# Nanobody variants against a PPOX class F420-dependent enzyme

Target, a PPOX class F420-dependent enzyme: MNITKEAIEILEGENFASLATVNIDGSPQVSVVWIDYKDNHILINTAKDRIKTNNMERDPRVSISVTDAKNPYYQITFKGIVKNISESNADEHIHSLAKKYLNQDKYPISNKETRVIVSIKPMTFYVMK

Starting nanobody, numbered sequentially rather than by an antibody scheme: EVQLVESGGGLVQPGGSLRLSCAASGFIFEYFEMSWVRQAPGKGLEWIGRIKADGTTYYNPSLKSLVTISRDNSKNTLYLQMNSLRAEDTATYYCARKRLILSRKPYDKNAYWGQGTTVTVSS

The two are predicted to dock like this:
């Protein structure tokens, strides 16, 4: 599936996203995340041992709703499949997201957490304007 | 918890055929790539092949003519069909699922493994 320029622009913008994952009992879990897009994958940053991270290791199906920061009626919803969850470059990645969303060079990473990048292949998406 | 349980091993004559099964639980099987690996007595691990979630298969070139990997997502089961078996095919056969969460350490085990099933090819 080829992602459109419009969909890439909403992912690259300073727009908040809601990430849905599937709990072990099949119930939904949702959380707000920072997001970007690189190498045909949707990227989020989180930590190991979080509920969402463990959910994705078991069931890689996710849904992501992105609302345009300037127009709350402009939204794109993605269905995706998690392809990997990597520690490699994850600290640098959350710092880059802090620059994008907060205009800060550094994110205050806790020494009790290990950051990971979740790489999600978009399968389908729906645009609402 | 991910569980993989192989079955179908046993004694088979040279030239014979055998189908191995791997029962999977604790994850949504249909979304994961699966692999078969074997270990002959006193030898290292030898990759046999893998099957992607969409059913596409890739094989070790040296074994490609002897083996077929398939899956039945409705039964959460992975299969290995082996034909024209030879004494050198005597080994313990394992199924494996790649982990999505990857460690920074280069030697880390990045897969879930079953306990194995033993195939002996002998007259």
């Amino acid at each position: 599936m080829n992602i459109t320029k419009e969909a890439i622009e909403i992912l690259e913008g300073e727009n908040f996203a809601s990430l849905a994952t599937v709990n072990i009992d099949g119930s939904p879990q949702v959380s707000v995340v920072w997001i970007d897009y690189k190498d045909n994958h949707i990227l989020i940053n989180t930590a190991k041992d979080r509920i969402k991270t463990n959910n994705m290791e078991r069931d890689p199906r996710v849904s992501i709703s992105v609302t345009d920061a300037k127009n709350p009626y402009y939204q794109i919803t993605f269905k995706g499949i998690v392809k990997n969850i990597s520690e490699s470059n994850a600290d640098e990645h959350i710092h880059s997201l802090a620059k994008k969303y907060l205009n800060q060079d550094k994110y205050p990473i806790s020494n009790k957490e290990t950051r990971v990048i979740v790489s999600i292949k978009p399968m389908t998406f729906y645009v609402m304007k | 918890e991910v569980q993989l349980v192989e079955s179908g091993g046993g004694l088979v004559q040279p030239g014979g055929s055998l189908r191995l099964s791997c029962a999977a639980s604790g994850f949504i099987f249909e979304y994961f790539e699966m692999s078969w690996v074997r270990q002959a007595p006193g030898k290292g691990l030898e990759w046999i092949g893998r099957i992607k979630a969409d059913g596409t298969t890739y094989y070790n070139p040296s074994l490609k003519s002897l083996v077929t990997i398939s899956r039945d997502n409705s039964k959460n089961t992975l299969y290995l069909q082996m034909n024209s078996l030879r004494a050198e095919d005597t080994a313990t056969y394992y199924c494996a699922r790649k982990r999505l969460i990857l460690s920074r350490k280069p030697y880390d085990k990045n897969a879930y493994w079953g306990q194995g099933t033993t195939v002996t090819v002998s007259s």

All structures and binding effects described here were computed, not measured.

## CDR3 and the target's Val82–Ile85 strand

In the L100W variant, predicted recognition of the target was far poorer than in the starting design. Leu100, in the binder's CDR3, had rested against target Glu57, Val82 and Ile85, and its backbone had hydrogen-bonded to Glu57 and the Ile85 backbone. Tryptophan gave no reliable binding mode, possibly because its ring was too bulky for this site.

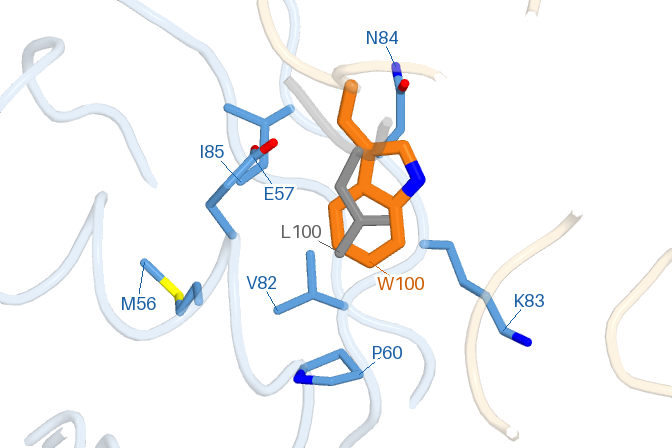
L100W near target Glu57, Val82 and Ile85, with the old side chain gray, the new one orange and target residues blue. Each close-up shows one of several predicted models, with close polar atoms joined by dashes; the text follows the consensus of the predictions, so the two can differ.

Together, L100I and Y112R lowered predicted affinity sharply. Both positions had engaged target Glu57, binder Tyr112 through a hydrogen bond, and the mutated binder could not be placed with confidence. Either branching near the backbone at 100 or loss of the tyrosine might have been responsible. The starting design remained the running best.

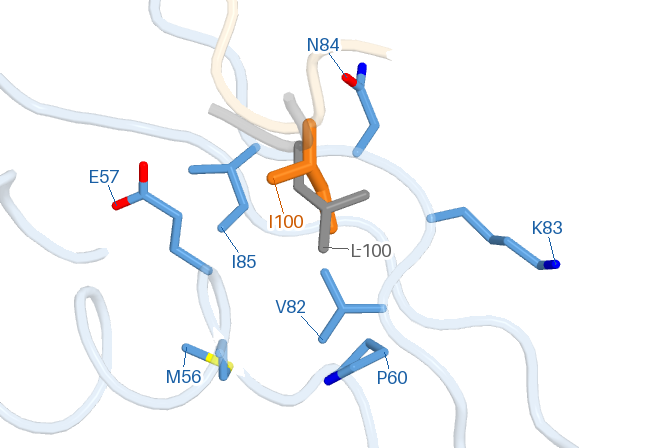
L100I beside target Glu57, Val82 and Ile85.

The K98R/R104P variant was expected to leave the binder better able to bind. Binder Lys98 had made no lasting contact, whereas Arg98 hydrogen-bonded to target Asn84 and the Lys83 backbone. Binder Pro104 only grazed target Glu87, with which Arg104 had formed a salt bridge. The bonds from arginine's longer, donor-rich side chain at 98 plausibly outweighed that loss, although neither mutation was tested alone. Both were carried forward.

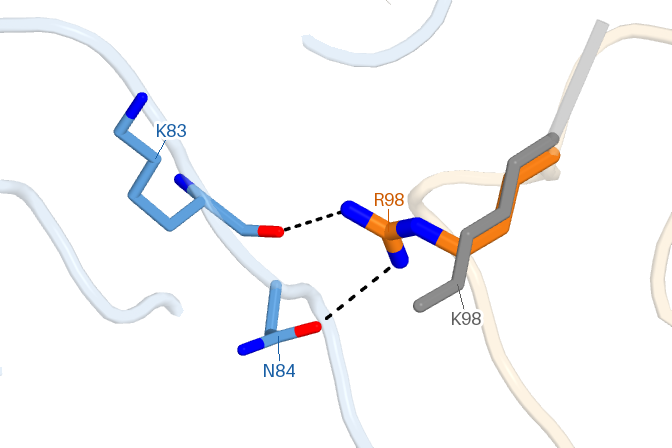
K98R beside target Lys83 and Asn84.

## CDR1 and CDR3 around target Glu57 and Arg58

In the F32L/L100T variant, modelled recognition fell far below that of the running best. Phe32 in CDR1 had lain against target Arg58 and Pro60, and binder Leu100 against the target's helix and strand. No dependable complex emerged, perhaps because both replacements offered less nonpolar surface.

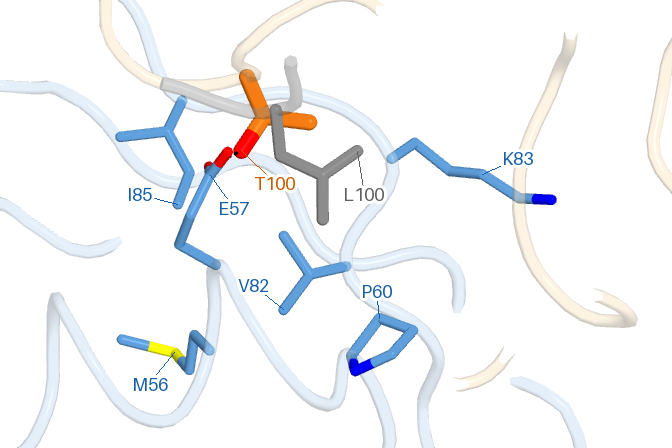
L100T near target Glu57, Val82 and Ile85.

Combining F27D, R98E and P104N greatly reduced computed affinity. Binder Phe27 had leaned on target Arg58, binder Arg98 had bonded to target Lys83 and Asn84, and binder Pro104 had contributed little contact. The variant's position was unresolved, but glutamate could not have donated the hydrogen bonds supplied by arginine, which may have contributed.

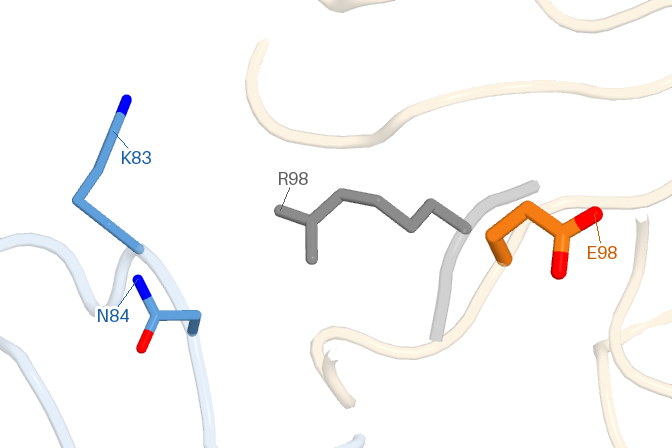
R98E beside target Lys83 and Asn84.

The L100Y/L102K/P104Y variant was predicted to be much less able to bind. Binder Leu100 and Leu102 had paired with target Ile85 through main-chain hydrogen bonds, while binder Pro104 lay at the margin. No trustworthy arrangement was obtained. The similar result with tryptophan suggested that an aromatic ring at 100 might have been enough to disturb this pairing.

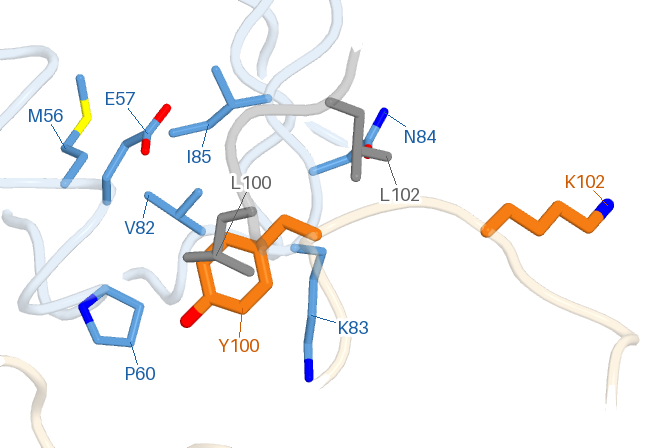
L100Y and L102K near target Glu57 and the Val82–Ile85 strand.

In the G26Y/F27Y/I101T variant, computed recognition was far poorer. Binder Gly26 had skimmed target Arg58, and neighbouring Phe27 had rested on it. Binder Ile101 had sat among target Lys48, Thr53, Glu57 and Ile85. A smaller, polar threonine may have filled that space poorly, but without a credible complex its effect could not be separated from those of the tyrosines.

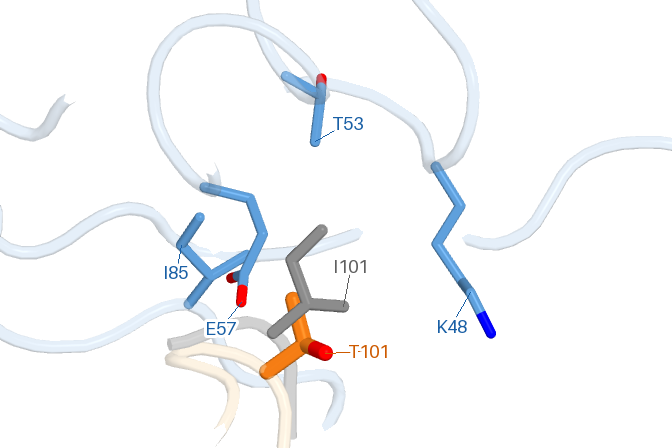
I101T among target Lys48, Thr53, Glu57 and Ile85.

The single mutation I28A raised predicted affinity and joined the running best. Like isoleucine, Ala28 in CDR1 touched target Asp59 and formed a main-chain hydrogen bond with target Arg58, so a large side chain appeared unnecessary. Binder Tyr31 lost its contact with target Ile81. These contacts did not explain the gain.

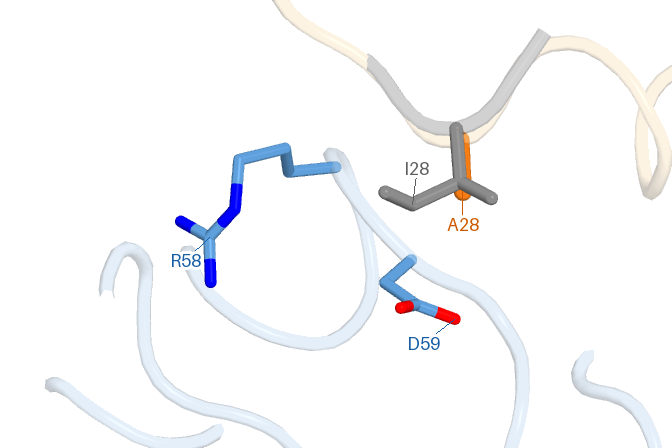
I28A beside target Arg58 and Asp59.

The Y112N variant was expected to bind far less well. Binder Tyr112 had both hydrogen-bonded to target Glu57 and lain against it, whereas the shorter asparagine made no persistent contact. Hydrogen bonds from binder Arg97 to the Glu57 backbone and from the binder's Leu100 backbone to Glu57 also disappeared. Binder Ile101 left target Thr53, although binder Leu102 gained contact with target Ser86. The tyrosine therefore seemed to support a wider network around Glu57.

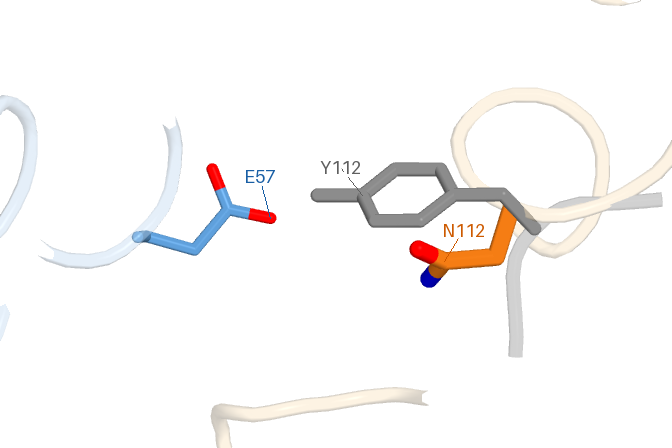
Y112N beside target Glu57.

## The target's Glu57–Arg61 segment

In the F27L/Y31R variant, predicted recognition was much weaker. Binder Leu27 scarcely reached target Arg58, against which phenylalanine had packed. Binder Arg31 kept tyrosine's contacts with target Pro60 and Arg61 but brought a positive charge close to the latter. Repulsion and looser packing could both have contributed, and binder Ile101 again lost contact with target Thr53.

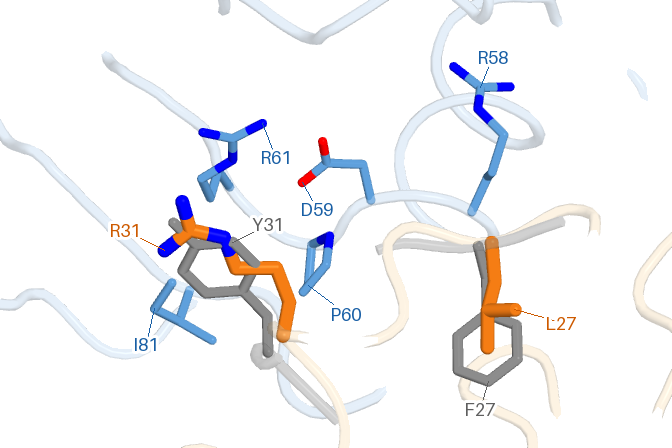
Y31R and F27L near target Arg58, Pro60 and Arg61.

Introducing R99H, L100I and Y112V cut modelled affinity steeply and left the binding mode uncertain. Binder Arg99 had only brushed target Glu57, whereas Leu100 and Tyr112 had engaged it closely. Those two binder positions were the likelier sources of the loss, although neither was isolated here.

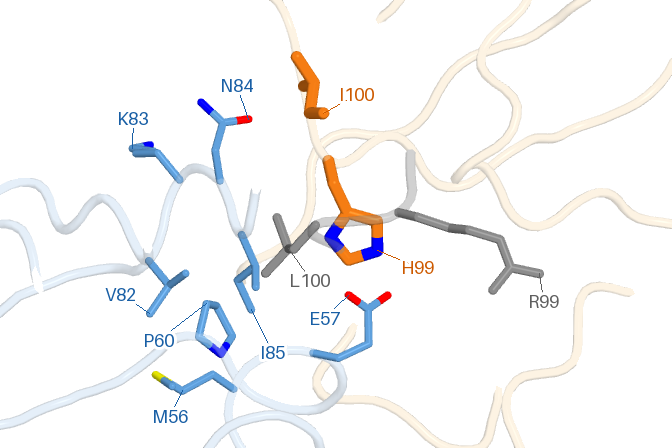
L100I and R99H near target Glu57, Val82 and Ile85, with the variant laid onto the earlier design's pose.

The Y31F variant was predicted to bind about as well as the running best and was not carried forward. Binder Phe31 preserved the packing against target Pro60 and Arg61, suggesting that the tyrosine hydroxyl added little in this background.

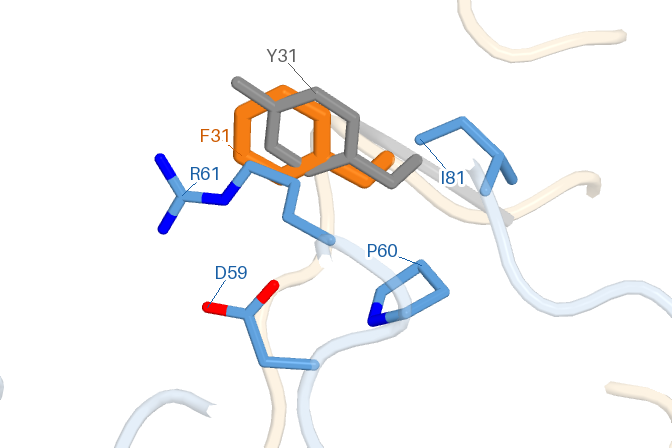
Y31F beside target Pro60 and Arg61.

In the A28E/F32V variant, computed recognition was far poorer. Binder Ala28 had adjoined target Asp59, where a glutamate might have been repelled. Valine was probably too small to replace the binder's Phe32 ring against target Arg58 and Pro60. No well-defined complex was available to check either explanation.

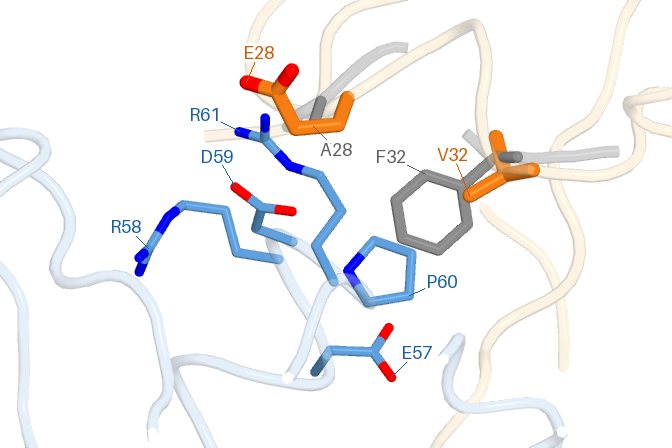
A28E and F32V near target Arg58, Asp59 and Pro60.

## CDR3 across the target's helix, strand and flanking loops

Together, P104K, Y107G and A111Y raised predicted affinity, and all three entered the running best. Binder Lys104 lay against target Glu87, which proline had hardly reached. A long, positive side chain plausibly suited this acidic neighbour, although no salt bridge was modelled. Binder positions 107 and 111 had no stable target contact before or after, but might have altered the loop's shape, so no single mutation could be credited.

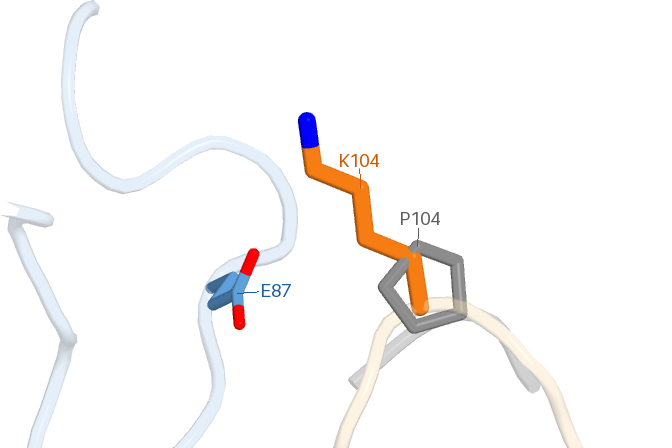
P104K beside target Glu87.

The F27Y/L100M/I101L variant was expected to leave the binder less able to bind. Binder Tyr27 still rested on target Arg58, and binder Met100 kept leucine's contacts while adding target Asn84. Binder Leu101 retained its backbone bond and its contact with target Ile85, but exchanged packing against target Thr53 and Glu57 for Lys48. Binder Arg98 lost its hydrogen bonds to target Lys83 and Asn84. Flexible methionine thus seemed to fit, while the losses at 98 and 101 may have caused the decline.

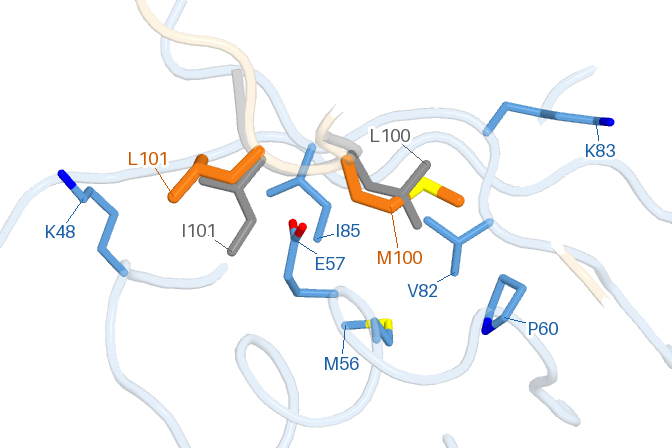
L100M and I101L near target Lys48, Glu57, Val82 and Ile85.

In the L100H variant, modelled recognition was far poorer. Binder Leu100 had nestled against target Glu57, Val82, Lys83 and Ile85, whereas histidine yielded no reliable placement. A rigid, polar ring presumably matched this site poorly, consistent with the other rings tried there.

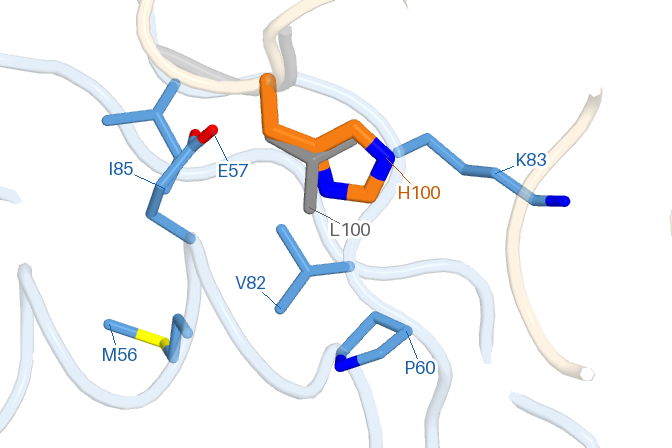
L100H among target Glu57, Val82, Lys83 and Ile85.

The combination of R98Y, I101K and L102K lowered computed affinity. Binder Lys101 lost isoleucine's contact with target Thr53 but gained a salt bridge to Asp49 and hydrogen bonds to Asn54 and the Lys48 backbone. Binder Lys102 kept its main-chain bond to target Ile85 and added a hydrogen bond to Asn84. However, binder Tyr98 made none of arginine's bonds to the strand, and binder Tyr112 no longer packed against target Glu57. The new polar contacts apparently did not compensate, perhaps because charged groups are costly to remove from water.

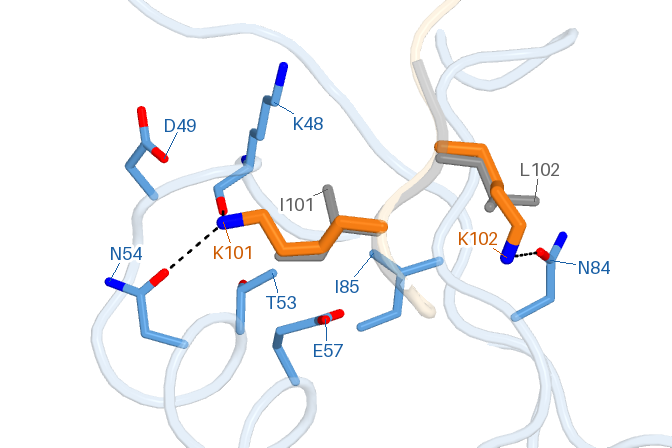
I101K and L102K near target Lys48, Asp49, Asn54 and Asn84.

## The interface as a whole

The best design overall came from the P104K/Y107G/A111Y variant and differed from the start by I28A, K98R, R104K, Y107G and A111Y. It was predicted to bind far better than the starting design, through a confidently modelled interface.

Final nanobody: EVQLVESGGGLVQPGGSLRLSCAASGFAFEYFEMSWVRQAPGKGLEWIGRIKADGTTYYNPSLKSLVTISRDNSKNTLYLQMNSLRAEDTATYYCARRRLILSKKPGDKNYYWGQGTTVTVSS

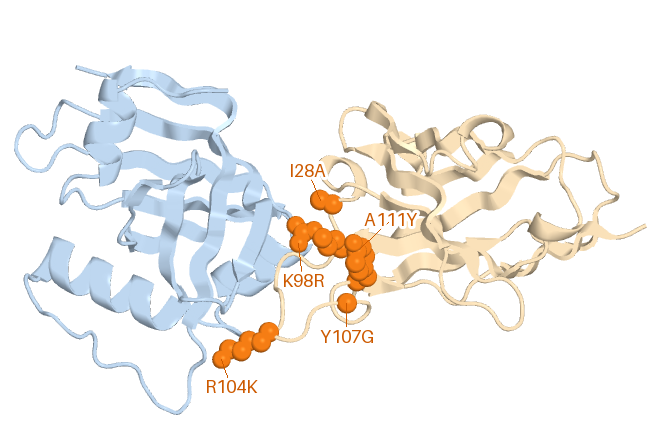
The final complex, with the target pale blue, the binder pale orange and side chains that differ from the start shown as orange spheres.

The predictions favored a CDR3 that surrounded target Glu57 and paired with the Ile85 backbone. On the binder, this meant Arg97 for a salt bridge to Glu57, Tyr112 for packing and hydrogen bonding, and Leu100, Ile101 and Leu102 for main-chain bonds, with the first two also supplying nonpolar packing. Binder Arg98 donated hydrogen bonds to target Lys83 and Asn84, and binder Lys104 met target Glu87, although each arrived with other mutations.

In CDR1, the predictions favored a small alanine at 28 and aromatic rings at 27, 31 and 32 against target Arg58, Pro60 and Arg61, with either tyrosine or phenylalanine at 31.

Single mutations argued most clearly against tryptophan or histidine at binder position 100 and against shortening Tyr112 to asparagine. Combined mutations argued more tentatively against β-branched residues at 100, replacing Arg98 or Ile101, removing the CDR1 rings, and placing like charges beside target Asp59 or Arg61.